The target is a nitroreductase family protein from Marispirochaeta.

Target sequence: MIEKIIKQRKSVRIFNNQEVSIDEIYELLDIARFAPSGKNRQPWKLKIIEKADKEGFLSLIQNKYKNEKLPGSLGISLQAISQSDKLILVFNPYSYSEDSYSKNTMLMDTQSIGAFIQCFLLLLTERGISTLWINDIYHVKEKIERKYADNKHEVIAAIAIGYSHKERKYNIRKELDEIIL

Starting nanobody, numbered sequentially along the chain: QVQLVESGGGLVQAGDSLRLSCAASGRTENFLLQGWFRQALGKEREFVAVIIGNLGITYYTDSVKGRFTISRDNAKNTVYLQMNSLKPEDTAVYYCARAYDVADGNPYSPSEYDYWGQGTQVTVSS

Co-folded model of the target and the binder:
């Protein structure tokens, strides 16, 4: 069962207009928080942005780039965010609060956040809910942190969440012998 | 399921303008990418311009930035490429293309596009 869900999870950038229940989101987050973390630090804080509130988020990017073209893949990310039903911002609460925040601790916390996110994506996939894990919101990092975290937490990623009714392309995977040293 | 037909190509002089059209029939909704590529004789097909999603965000290859403009008319299911200040190096067969999704999130790669027109020749003489 878990193997099937791991293979089925994929990045989705086109969503339909079906609502994802906020109660279901909370249920799945309550499970995903059991993800492993280095030294049990659990270095994640979340902000849930619902459909009605997404214009405020989109305007941060649109205002920054109103007289210039958006970087690289950010245009695709904005499209996905615009169509999604929910957007979750994932923050590291320790990046700005700890004295002597070492590179090794930062790497450990970042890996831990990835574990949390992957657990959550798999749970959503099991429920037939589609997702996109977005990293290129770093182009508006400071604006996001000011608006949604009072500059107290470092934004690490965004997750666009919604239903999709279309078959999606799957990425080509390297063969096993390409990844074994 | 989708057919794309380019029009508007031809022979022009350097410095002239030309407008290409790409009319779509069949499925016309929910495309993530609507773009233009070109292929000069003996070269690989290269990215020219794209409109992304319902927000209509645009990207251009560097060599056409400021000279070419991609636009669309959703009511007519048509995508346009306005080409100003044409140069001999713009000579190519121009293809419109669409994708309903992407695998790598790379709008510049021809391999991400599912549907292609047959192409229209643009020739710019000096």
């Amino acid at each position: 069962m878990i193997e099937k869900i791991i293979k089925q999870r994929k990045s989705v950038r086109i969503f339909n207009n079906q609502e994802v229940s906020i109660d279901e989101i909370y249920e799945l987050l309550d499970i995903a928080r059991f993800a492993p973390s280095g030294k049990n630090r659990q270095p994640w804080k979340l902000k849930i942005i619902e459909k009605a509130d997404k214009e405020g988020f989109l305007s941060l990017i649109q205002n920054k780039y109103k007289n210039e073209k958006l970087p690289g893949s950010l245009g695709i990310s904005l499209q996905a965010i615009s169509q999604s039903d929910k957007l979750i911002l994932v923050f590291n609460p320790y990046s700005y609060s700890e004295d002597s925040y070492s590179k090794n601790t930062m790497l450990m916390d970042t890996q831990s956040i990835g574990a949390f996110i992957q657990c959550f994506l798999l749970l959503l996939t099991e429920r037939g809910i589609s997702t996109l894990w977005i990293n290129d919101i770093y182009h508006v990092k400071e604006k996001i942190e000011r608006k949604y975290a009072d500059n107290k937490h470092e934004v690490i990623a965004a997750i666009a969440i919604g239903y999709s009714h279309k078959e999606r392309k799957y990425n080509i995977r390297k063969e096993l012998d390409e990844i074994i040293l | 399921q989708v057919q794309l037909v380019e029009s508007g190509g031809g022979l022009v002089q350097a410095g002239d303008s030309l407008r290409l059209s790409c009319a779509a029939s069949g499925r016309t909704e929910n495309f993530l990418l609507q773009g233009w590529f070109r292929q000069a004789l003996g070269k690989e097909r290269e990215f020219v311009a794209v409109i992304i999603g319902n927000l209509g965000i645009t990207y251009y290859t560097d060599s056409v930035k400021g000279r070419f403009t991609i636009s669309r008319d959703n009511a007519k299911n048509t995508v346009y490429l306005q080409m100003n200040s044409l140069k001999p190096e713009d000579t190519a067969v121009y293809y419109c293309a669409r994708a309903y999704d992407v695998a790598d999130g790379n709008p510049y790669s021809p391999s991400e596009y599912d549907y292609w027109g047959q192409g229209t020749q643009v020739t710019v003489s000096s």

All structures and binding outcomes here come from computation, not experiment.

## L55H and Y100Q

Against the target, L55H with Y100Q makes for a far worse predicted binder. In the parent, CDR2's Leu55 rests against the target's Ser82, while CDR3's Tyr100 only grazes Ile14 and Glu167. The variant has no reliable placement on the target, so the contacts cannot show which polar replacement is responsible.

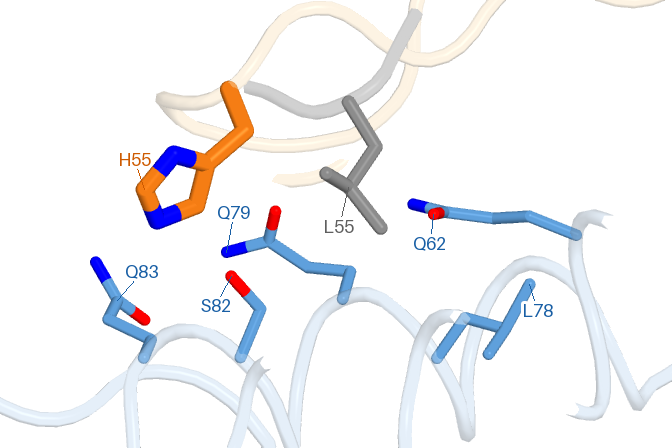
L55H near the target's Gln62, Leu78, Gln79, Ser82 and Gln83, with the old side chain gray, the new one orange and target residues blue. Only one of the repeated predictions is pictured each time, with dashes for its possible hydrogen bonds; the text follows the consensus of the predictions, so the two can differ.

## G53I and T58R

The G53I and T58R variant, modelled with the target, seems no different as a binder. Both positions lie in CDR2. Gly53 brushes the target's Gln79, but isoleucine finds no lasting contact, and neither does threonine or arginine at 58. The added bulk apparently goes unused, and the parent stays.

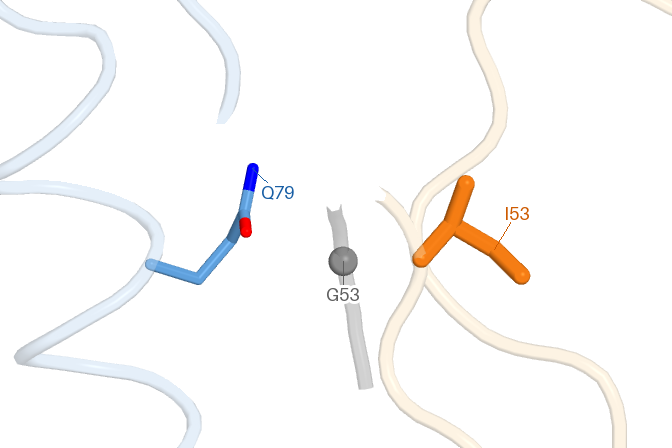
G53I beside the target's Gln79.

## T58W and V102M

Once T58W and V102M are made, the binder is expected to grip about as tightly as the parent. Trp58 merely skims the target's Lys69. In CDR3, Met102 keeps valine's packing and backbone hydrogen bond with the target's Arg13, and also reaches Ile76. A backbone bond can survive a side-chain swap, which may explain the tolerance. Neither substitution is kept.

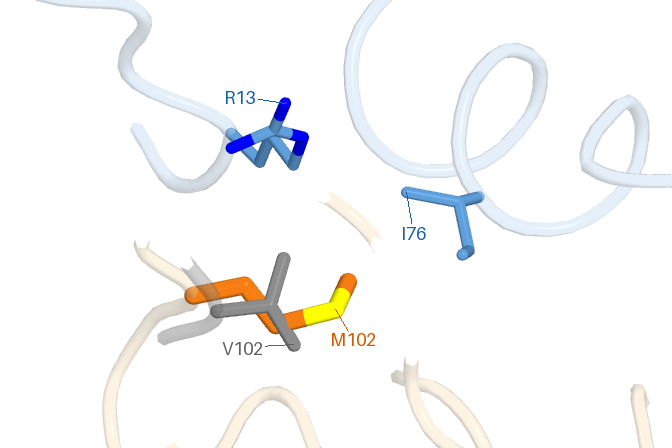
V102M with the target's Arg13 and Ile76.

## Y100F and G105D

Adding Y100F and G105D should make predicted binding tighter. CDR3's Gly105 hardly meets the target, whereas aspartate forms a salt bridge with its Arg13 and sits against Ser73 and Ile76. Phe100, lacking tyrosine's hydroxyl, still only grazes the target's Ile14. The new charge pair is a plausible explanation, though it is not tested alone. Both substitutions carry forward.

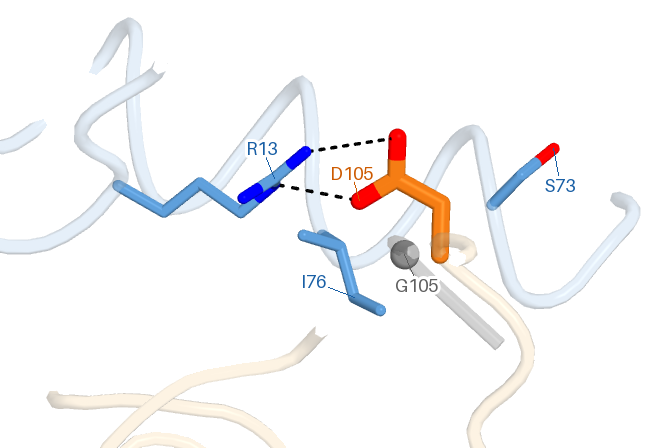
G105D with the target's Arg13, Ser73 and Ile76.

## L33P and I57T

With L33P and I57T in place, the binder is predicted to fall far below the parent. CDR1's Leu33 had leaned on the target's Ile76, and CDR2's Ile57 on Tyr65, Gly75 and Leu78. The model now finds no convincing complex. Proline could distort the backbone, and threonine offers less nonpolar surface, so either might be responsible.

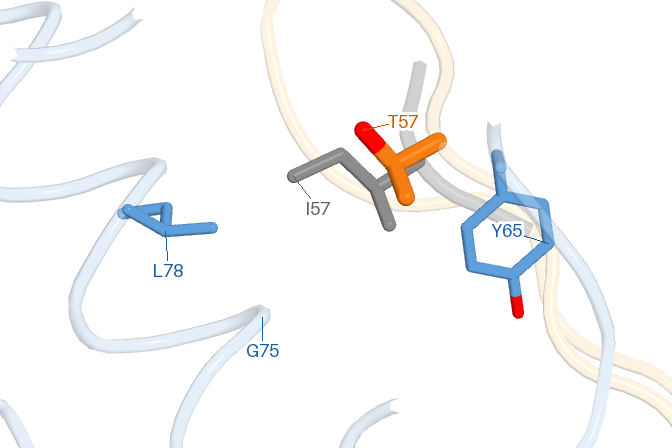
I57T, overlaid on the parent's pose, near the target's Tyr65, Gly75 and Leu78.

## L55K and T58P

L55K with T58P makes for a worse binder in the model. Leu55 nestles against the target's Leu78 and Ser82, but lysine keeps only a faint touch on Ser82. Pro58 loses the backbone hydrogen bond that threonine makes to the target's Tyr65 in this parent. A charge probably suits the Leu78 surface poorly, and proline may also disturb CDR2.

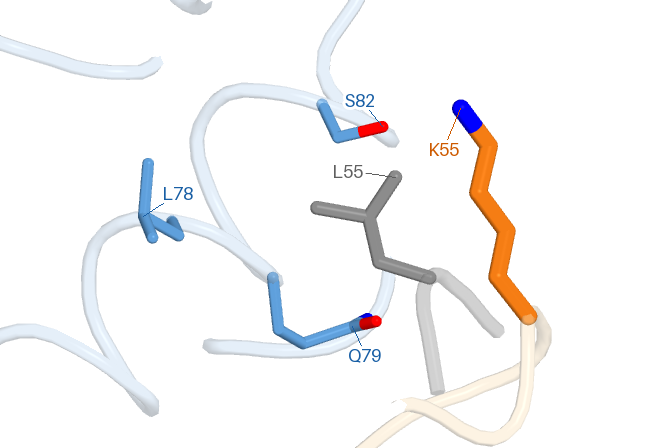
L55K with the target's Leu78, Gln79 and Ser82.

## R27Q and D114T

Modelled in complex, the R27Q and D114T variant seems to bind much like the parent. CDR1 position 27 makes no steady contact with either side chain. In CDR3, threonine gives up Asp114's salt bridge to the target's Lys169 at no evident cost, suggesting that this pairing is dispensable here. The parent stays.

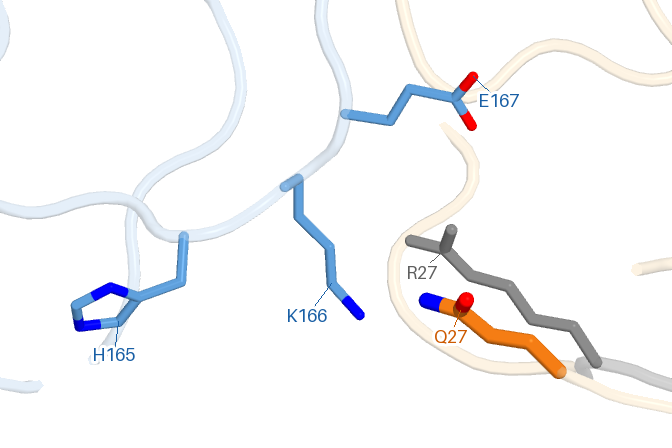
R27Q near the target's His165, Lys166 and Glu167.

## D101N and A103T

Once D101N and A103T are made in CDR3, the predicted grip is tighter than the parent's. Asp101 had a salt bridge to the target's Arg13 and contacts with Lys169. Asn101 instead hydrogen-bonds to Arg13 and the backbone of Ser11. Thr103 loses alanine's backbone bond to the target's Asn171 and makes only light contact.

An amide can donate hydrogen bonds as well as accept them, which may suit this site while the binder's Asp105 supplies the charge. The pair enters the parent together.

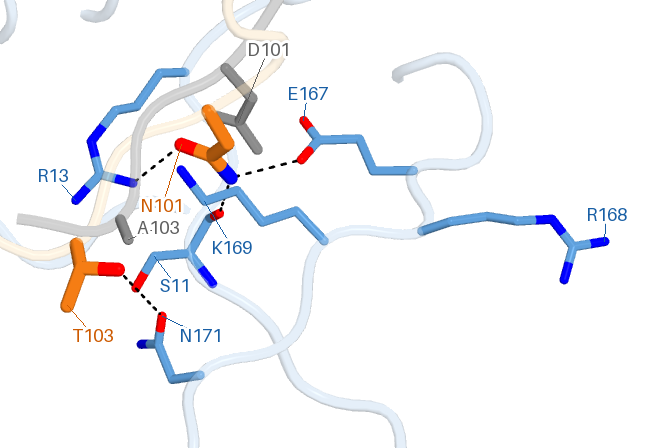
D101N and A103T with the target's Ser11, Arg13, Glu167, Arg168, Lys169 and Asn171.

## N106L and Y108N

Adding N106L and Y108N to CDR3 is expected to weaken binding. Position 106 only brushes the target's Ile76 before and after. Tyr108 lies against the target's Gly72, a contact that asparagine loses. Glycine leaves its backbone exposed to a flat ring, so removing that ring plausibly contributes.

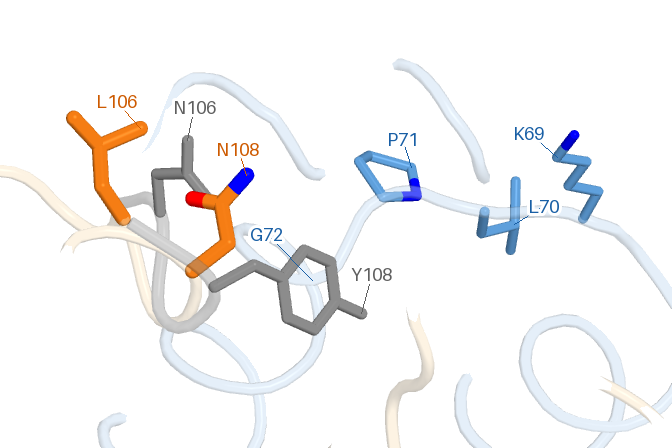
Y108N and N106L near the target's Lys69, Leu70, Pro71 and Gly72.

## F31W and I57P

With F31W and I57P in place, the binder appears far weaker than the parent in the model. Either ring at CDR1 position 31 just grazes the target's Ile14. Pro57, however, loses isoleucine's hold on the target's Gly75 and Leu78, and the binder's Leu55 also leaves Leu78. Together with the threonine variant, this suggests that 57 needs a sizeable nonpolar side chain.

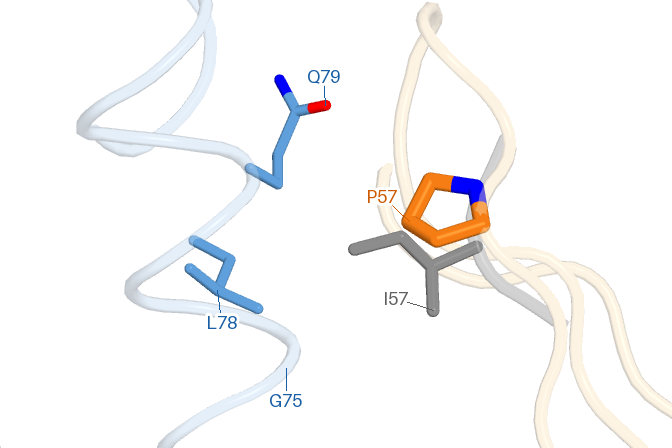
I57P with the target's Gly75, Leu78 and Gln79.

## L55W and Y59H

Against the target, L55W with Y59H makes for a worse predicted binder. Trp55 keeps the target's Leu78 and reaches Leu58 and Gln62, but gives up Gln79 and Ser82. CDR2's Tyr59 covers the target's Leu70, Pro71, Gly72 and Gly75, while the smaller histidine retains only Leu70 and Gly72. Both changes may spoil a close fit.

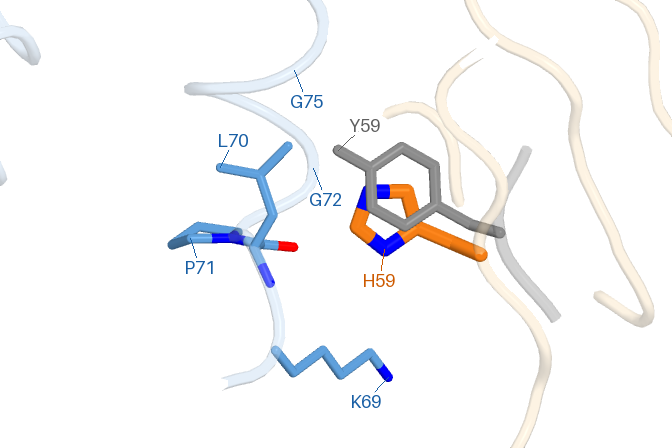
Y59H with the target's Lys69, Leu70, Pro71, Gly72 and Gly75.

## G53H and E112S

The G53H and E112S variant, modelled with the target, is seemingly a weaker binder. His53 presses against the target's Ile14 and Gln79, which glycine only skims, but the binder's Asn54 and Leu55 lose their backbone hydrogen bonds to Gln79. CDR3 position 112 stays in faint contact with the target's Lys169. The ring may gain its contacts by displacing its neighbors.

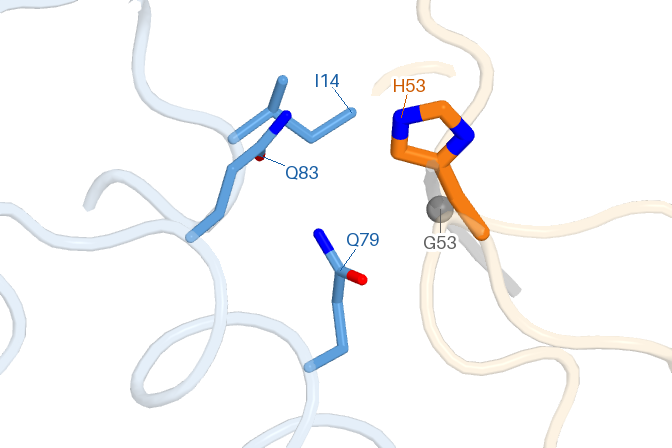
G53H with the target's Ile14, Gln79 and Gln83.

## N101E and N106M

Once N101E and N106M are made, the binder is predicted to hold on more loosely than the parent. Glu101 loses asparagine's hydrogen bonds to the target's Ser11 and Arg13 and settles against Lys169. Met106 still only brushes the target's Ile76. As with aspartate earlier, an acid at 101 seems less suitable than the amide, despite the positive charges nearby.

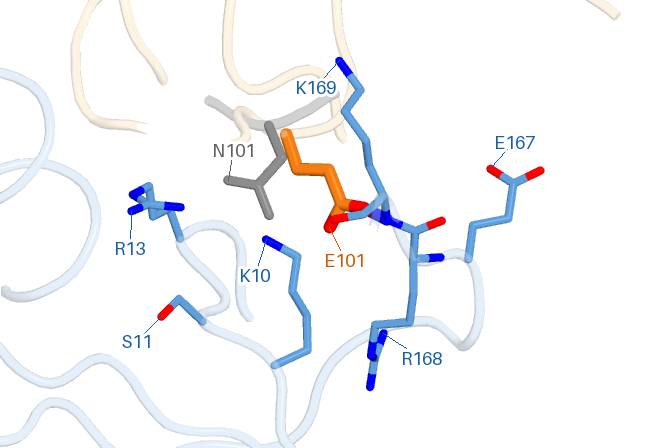
N101E with the target's Lys10, Ser11, Arg13, Glu167, Arg168 and Lys169.

## R27M and Y59F

Adding R27M and Y59F should tighten binding, according to the model. Phe59 gives up tyrosine's hydrogen bonds to the backbone of the target's Leu70 and Pro71, yet still covers both, along with Gly72 and Gly75. The ring thus seems to matter more than the hydroxyl.

Position 27 trades a faint touch on the target's Lys166 for one on Arg168, which the binder's Phe100 now lies against. These contacts do not settle which substitution helps, and both carry forward.

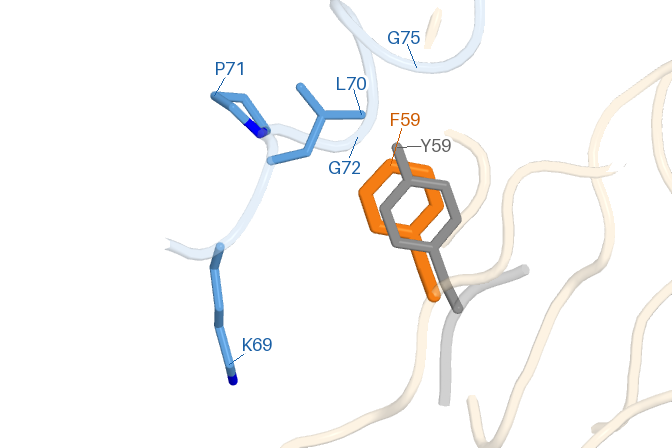
Y59F with the target's Lys69, Leu70, Pro71, Gly72 and Gly75.

## F31G and F100L

With F31G and F100L in place, the binder is predicted to trail the parent by a wide margin. Leu100 loses phenylalanine's contact with the target's Arg168, and the binder's Asn101 loses hydrogen bonds to Ser11 and Glu167. Position 31 only grazes the target's Ile14 either way, but glycine may loosen CDR1. Both rings could be supporting the loops around them.

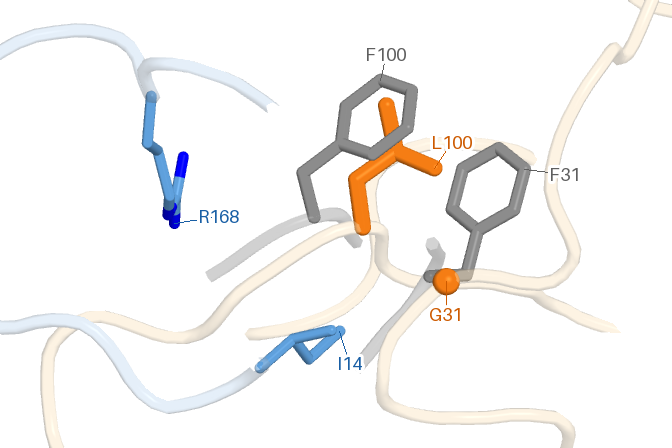
F100L and F31G with the target's Ile14 and Arg168.

## L33F and D114S

L33F with D114S makes for a far worse predicted binder, with no dependable placement on the target. Serine cannot keep Asp114's salt bridge to the target's Lys169, but losing it was tolerated with threonine. Suspicion therefore falls on position 33. Leu33 has no steady target contact in this parent, so a larger ring might act by crowding the binder's own loops.

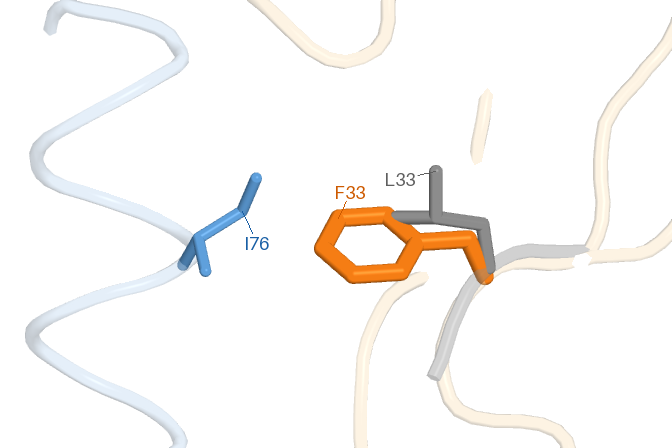
L33F, overlaid on the parent's pose, near the target's Ile76.

## F59R and F100Y

Modelled in complex, the F59R and F100Y variant seems a weaker binder. Arg59 touches the target's Leu70 and hydrogen-bonds to its backbone, but abandons Pro71, Gly72 and Gly75. Tyr100 keeps phenylalanine's contact with the target's Arg168. Lost coverage at 59 is the likelier cause, echoing the histidine variant.

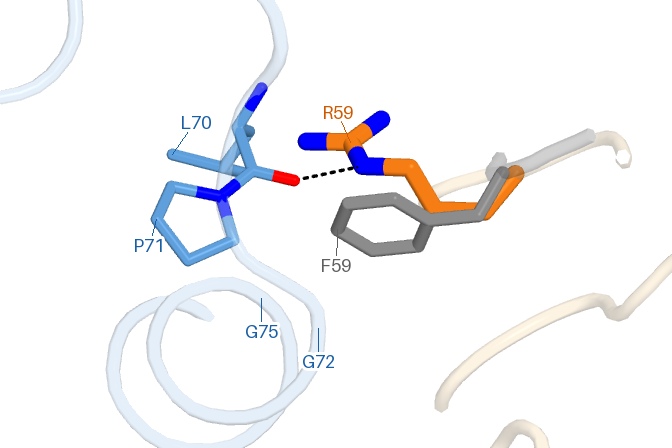
F59R with the target's Leu70, Pro71, Gly72 and Gly75.

## What the target wants

The best design carries R27M, Y59F, Y100F, D101N, A103T and G105D. It is predicted to bind far better than the starting nanobody, with a confidently modelled interface.

Final sequence: QVQLVESGGGLVQAGDSLRLSCAASGMTENFLLQGWFRQALGKEREFVAVIIGNLGITFYTDSVKGRFTISRDNAKNTVYLQMNSLKPEDTAVYYCARAFNVTDDNPYSPSEYDYWGQGTQVTVSS

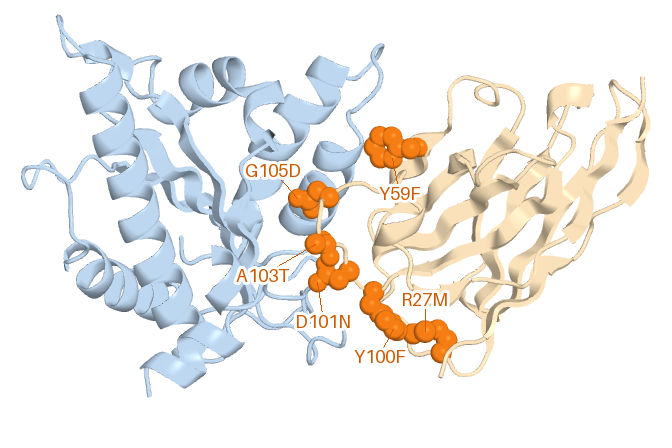
The final complex, with the target pale blue, the binder pale orange and side chains that differ from the start as orange spheres.

Along the target's stretch from Leu70 to Ser82, the predictions favor close nonpolar contact: the binder's Leu55 and Ile57 against Leu78, Phe59 across Leu70 and the nearby glycines, and Tyr108 over Gly72. Backbone hydrogen bonds from CDR2 to the target's Gln79 accompany this packing.

Around the target's Arg13, they favor an acid at binder position 105, a neutral amide at 101 and a backbone hydrogen bond from 102. An aromatic ring at 100 suits the target's Arg168, while the salt bridge from 114 to Lys169 appears less important.

The predictions discourage proline at binder positions 33, 57 and 58, charged or bulkier replacements for Leu55, histidine or arginine at 59, and stripping the rings from 31, 100 or 108. They also favor leaving Leu33 and Gly53 alone. Because every substitution came with a partner, these preferences for single positions remain inferences.